Student: This site on a DUF3577 domain-containing protein from Enterobacterales mixes greasy and aromatic side chains with lysines, across strands and their neighbouring loops. How does a binder cover the nonpolar surface while satisfying the charges and polar groups around it?

The target sequence is: MSENTTVLTKNDYFNLNIKGLGYLNNIRHVSTASGTFLSCVINALNGPGDNPVYVRFDITVVGKEATSLIGRCQKAVDEDKKVLLGFTLSNPSTDIFTLKRGDHAGEQRVSLKARLIKVDWIKIGQEKVYQAEQSDSMPPQNGITQKEYAENSF

The starting design, a 64-residue minibinder, is: SAAQREPARDLHSDLVWAAKDQYGGDPEFERLAFEFERAFRNGASVKRLKDILGQQMDVLQRLR

Tutor: We can take one replacement at a time, comparing each variant with the best design so far. Every structure and binding effect here is a computational prediction, not a measurement.

Student: Binder Q22, in helix 1, rests against target W121 and hydrogen-bonds to target Q131. Is Q22N a favourable change?

Tutor: No, it is predicted to be unfavourable, and the variant has no reliable bound arrangement. Asparagine keeps the amide but is one carbon shorter, so it may fall short of those partners.

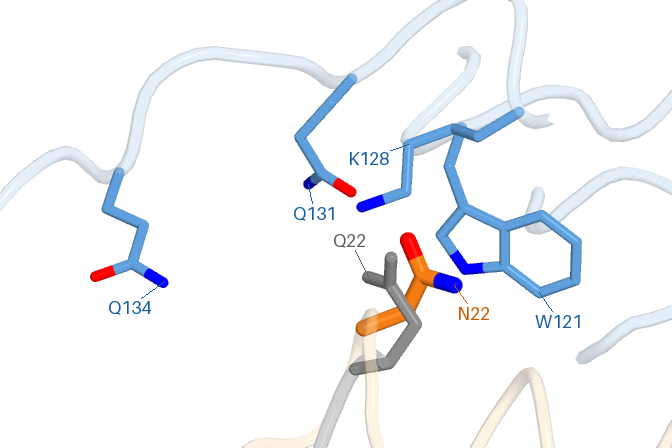
Q22N is shown with the old side chain in gray, the new one in orange, and target W121, K128, Q131 and Q134 in blue. Here and below, any dashes link polar atoms that lie close in one sampled model; the text goes by what most predictions agree on, which may be fewer bonds.

Student: Next door, binder D21 lies against target K128 and forms a salt bridge with it. How should D21E rank against the starting design?

Tutor: Below it in predicted binding, with the binder's placement uncertain. Glutamate keeps the negative charge, which suggests that side-chain length matters too.

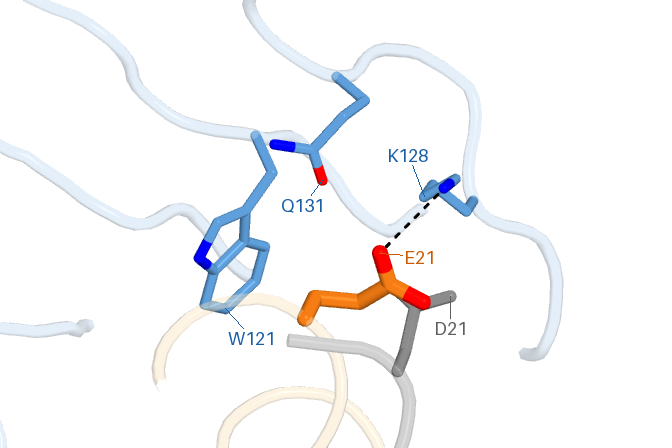
D21E is shown with target W121, K128 and Q131.

Student: Is the interaction likely to be reinforced by D21H, which offers target K128 a ring in place of the acid?

Tutor: No, it is expected to be undermined. No dependable complex emerges, perhaps because a mostly neutral histidine cannot sustain the salt bridge.

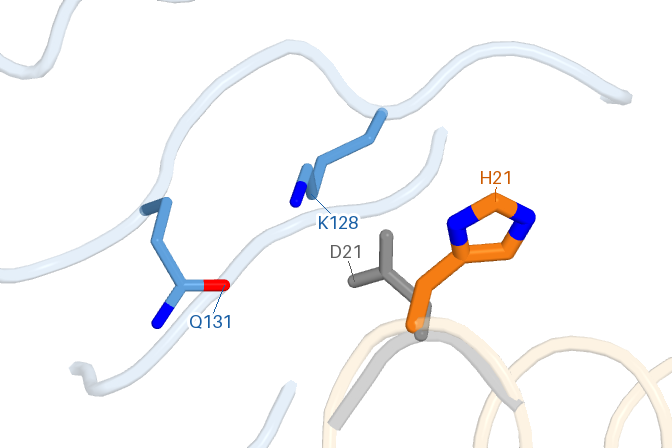
D21H is laid onto the earlier design's pose beside target K128 and Q131.

Student: Binder W17, also in helix 1, sits against target W121, K123 and K128. With W17E, would the complex be more or less stable?

Tutor: Less stable, by prediction, and its geometry is unresolved. An acid might pair with the lysines, but probably cannot replace the broad indole surface that covers their carbon chains and the target's tryptophan.

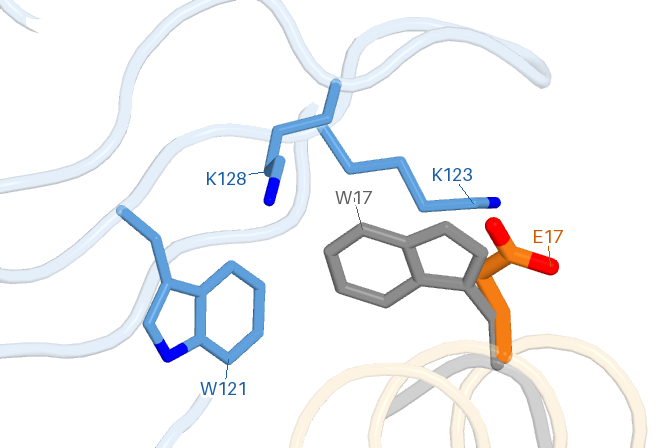
W17E is overlaid on the earlier pose with target W121, K123 and K128.

Student: Does D21V, putting a nonpolar group where aspartate pairs with target K128, leave binding intact?

Tutor: No, it impairs predicted binding and gives no trustworthy pose. Since glutamate, histidine and valine all fall behind, this position seems to need both aspartate's charge and its short reach.

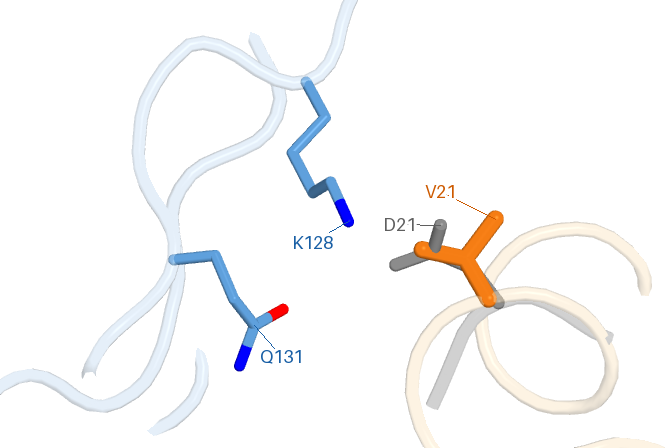
D21V is superimposed on the earlier pose near target K128 and Q131.

Student: In helix 3, binder M57 contacts target L45, N46 and G47. Is M57I harmful or helpful to the complex?

Tutor: Helpful, with a large predicted gain, so it joins the best design so far. Isoleucine touches the same residues, and binder Q61 gains a hydrogen bond to the backbone of target L45. The shorter, less flexible side chain may let the helix settle more snugly.

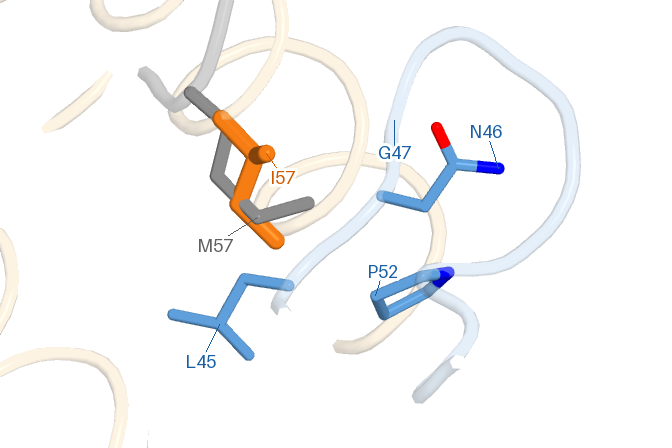
M57I is shown with target L45, N46, G47 and P52.

Student: With I57 in place, consider binder D10 in helix 1, which only grazes target K82. Is D10T favourable?

Tutor: No, it is predicted to be strongly unfavourable, with no settled binding mode. So slight a contact does not explain the loss. Removing a negative charge near lysine, or putting a β-branched residue in this helix, might contribute.

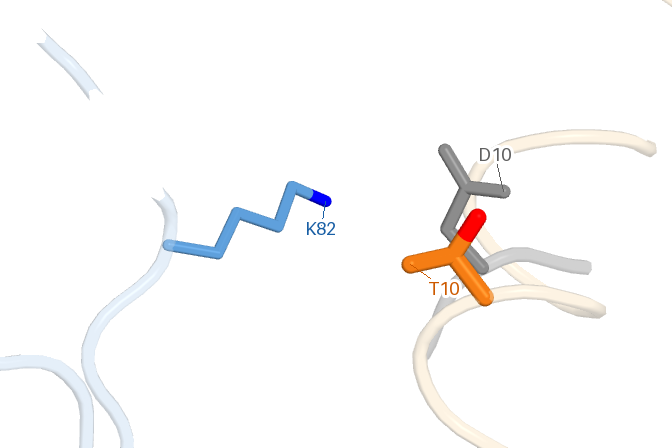
D10T is shown beside target K82.

Student: Q22Y puts an aromatic ring where the binder's glutamine meets target W121 and Q131. Where does it rank against the best design so far?

Tutor: Far below it in the predictions. The new contacts cannot be assigned reliably, but tyrosine may be too bulky and rigid to reproduce glutamine's hydrogen bonding.

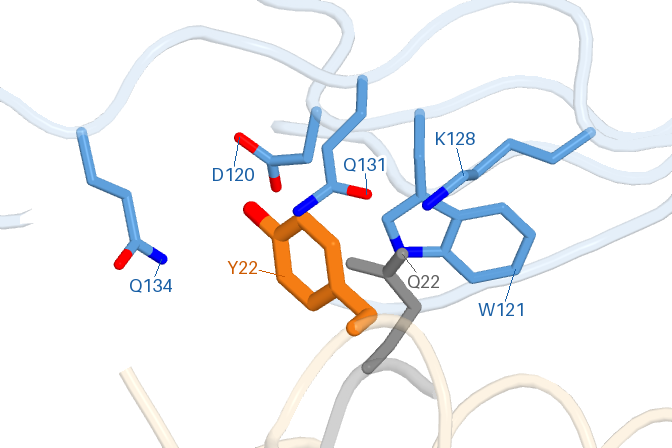
Q22Y is shown among target D120, W121, K128, Q131 and Q134.

Student: Binder L53, in helix 3, makes no lasting contact with the target. Is L53F likely to reinforce the interaction?

Tutor: No, it is expected to undermine it severely, leaving the docking uncertain. Interface contacts offer no explanation, though the larger ring could disturb the binder's own packing.

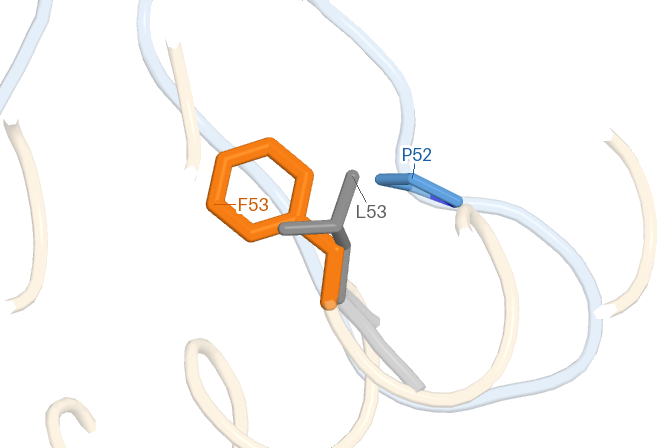
L53F is laid onto the earlier pose near target P52.

Student: Binder D51, in the same helix, sits close to another negative charge, target D50. Would D51E make the complex more or less stable?

Tutor: About equally stable, as modelled. Glutamate has no persistent target contact, so any relief from repulsion seems to count for little. The binder keeps D51.

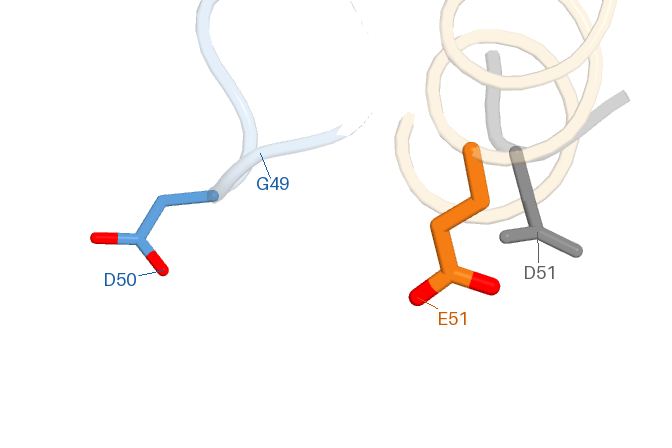
D51E is shown with target G49 and D50.

Student: Binder G54, also in helix 3, brushes the target loop at G47, P48 and G49. Does G54K leave binding intact?

Tutor: No, predicted binding is badly impaired, and no clear pose remains. Glycine probably allows a close approach to the loop that a long lysine obstructs.

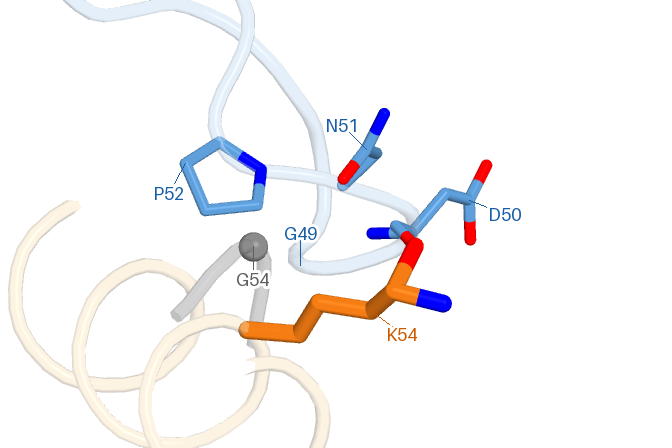
G54K is shown with target G49, D50, N51 and P52.

Student: W17D swaps the binder's ring against target W121, K123 and K128 for a short acid. Is that harmful or helpful?

Tutor: Very harmful in the predictions, with no well-defined complex. As with glutamate, charge appears to be a poor substitute for tryptophan's packing surface.

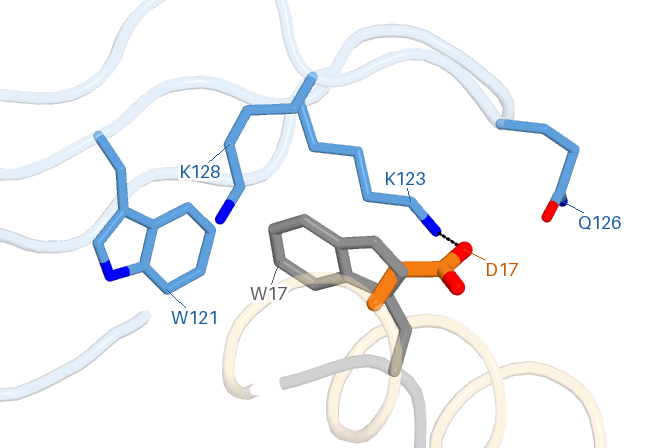
W17D is shown with target W121, K123, Q126 and K128.

Student: R64, in the loop that ends the binder, makes only glancing contact with target K19 in the best design so far. Is R64Q favourable?

Tutor: Yes, it is predicted to be favourable, and it is carried forward with I57. Glutamine settles against target K19, plausibly because a neutral polar group can approach lysine without the repulsion that arginine meets.

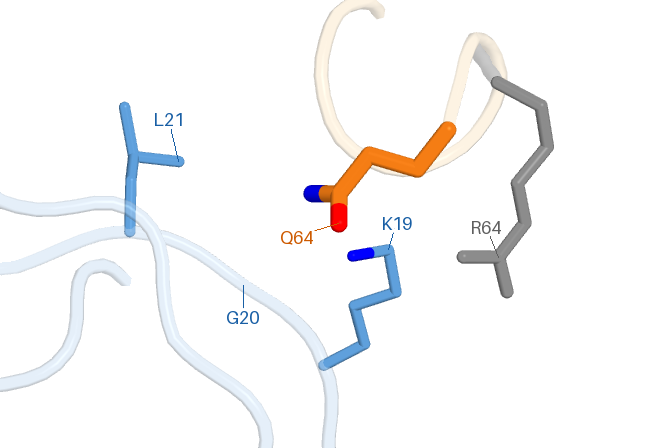
R64Q is shown with target K19, G20 and L21.

Student: Binder Q22 now hydrogen-bonds to target W121 as well as Q131, and still leans on that tryptophan. How does Q22Y rank in this background?

Tutor: Far below the best design so far in computed binding, again with no convincing placement. Taken with Q22N, this suggests that glutamine's length and amide are needed together.

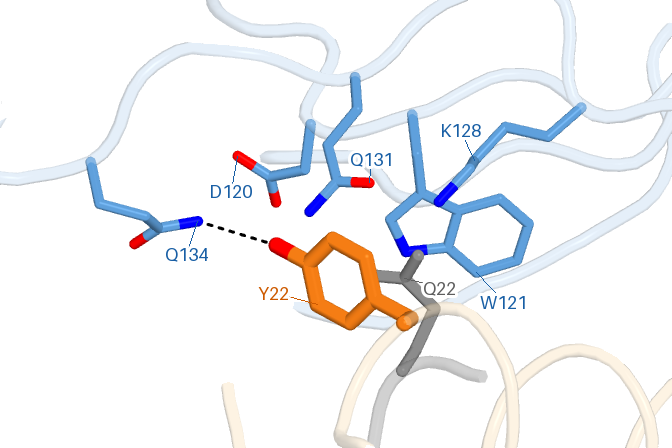
Q22Y in the Q64 background is shown with target D120, W121, K128, Q131 and Q134.

Student: Binder D14, in helix 1, touches target Y23 and L84, hydrogen-bonds to that tyrosine and forms a salt bridge with target K123. Is D14H likely to reinforce the interaction?

Tutor: No, it is expected to weaken it greatly, and the bound geometry becomes doubtful. A compact carboxylate can serve both tyrosine and lysine, which a larger, mostly uncharged ring probably cannot.

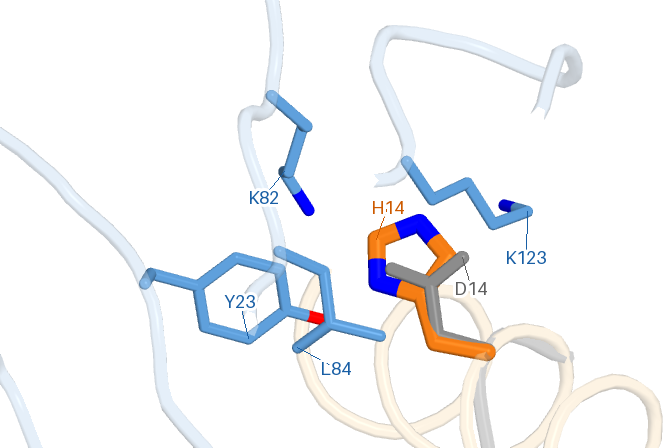
D14H is overlaid on the earlier pose with target Y23, K82, L84 and K123.

Student: Binder Q61, in helix 3, has that hydrogen bond to the backbone of target L45. With Q61Y, would the complex be more or less stable?

Tutor: More stable, by prediction, so Y61 is kept alongside I57 and Q64. Tyrosine lies against target G20, L21 and L45 and hydrogen-bonds to the backbones of both leucines. Binder W17 also gains contact with target L84. The ring seems to add nonpolar coverage while its hydroxyl takes over the polar role.

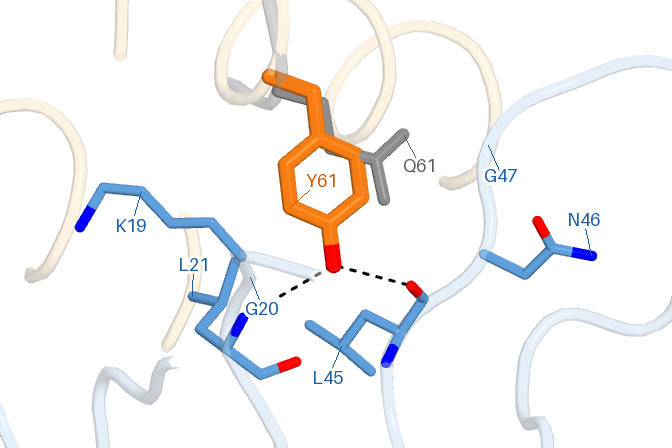
Q61Y is shown with target K19, G20, L21, L45, N46 and G47.

Student: Y61F keeps that ring but removes the hydroxyl that reaches the backbone of target L21 and L45. Does it leave binding intact?

Tutor: No, predicted binding drops sharply. Phenylalanine touches only target L45, the backbone hydrogen bonds disappear, and binder Q64 loses its packing and backbone hydrogen bond with target K19. The hydroxyl apparently anchors both the ring and the binder's tail.

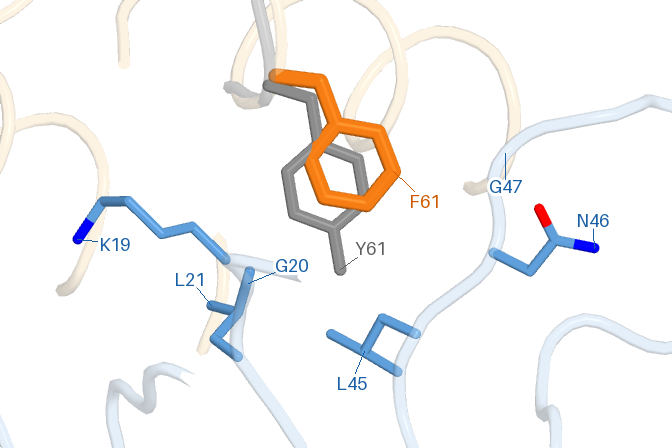
Y61F is shown with target K19, G20, L21, L45, N46 and G47.

Student: Binder L60, in helix 3, only skims target L21. Is L60P harmful or helpful?

Tutor: It is predicted to be very harmful, and the binder finds no secure position. Proline lacks a backbone NH and tends to kink helices, so it may distort the stretch carrying binder I57 and Y61.

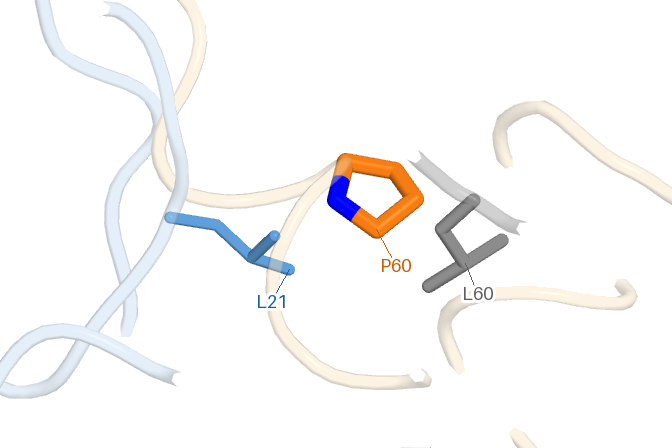
L60P is laid onto the earlier pose beside target L21.

Student: Which design is best overall?

Tutor: The one combining M57I, Q61Y and R64Q. It ranks far above the start in predicted binding, and its interface is modelled with confidence.

Its sequence is: SAAQREPARDLHSDLVWAAKDQYGGDPEFERLAFEFERAFRNGASVKRLKDILGQQIDVLYRLQ

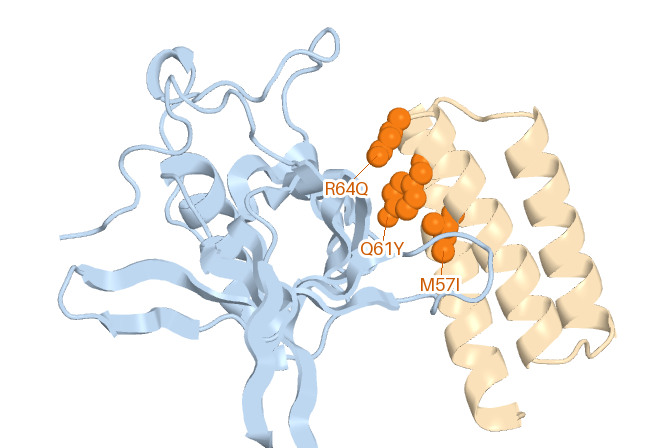
The whole final complex is shown with the target in pale blue, the binder in pale orange, and the side chains that differ from the start as orange spheres.

Student: What does this target want from a binder?

Tutor: On the binder's helix 1, the predictions favour short acids facing lysines: D14 with target K82, K123 and Y23, and D21 with target K128. Between them they favour the broad aromatic W17, against target L84, W121, K123 and K128. Binder Q22 supplies an amide that reaches target W121 and Q131. Binder L11 covers target Y23 and L45, though no variant tests it.

On helix 3, they favour a branched hydrophobe, I57, against target L45 through G47, and a tyrosine at 61 whose hydroxyl meets the target's backbone. Binder D58, also untested, rests on target P48. At the binder's tail, neutral Q64 is preferred to arginine beside target K19.

The predictions argue against lengthening binder D21, removing the charge at D10, D14 or D21, trading W17 for an acid, resizing Q22, or dropping Y61's hydroxyl. They also disfavour more bulk at binder L53 or G54 and proline at L60, so a position with little target contact is not necessarily free to change.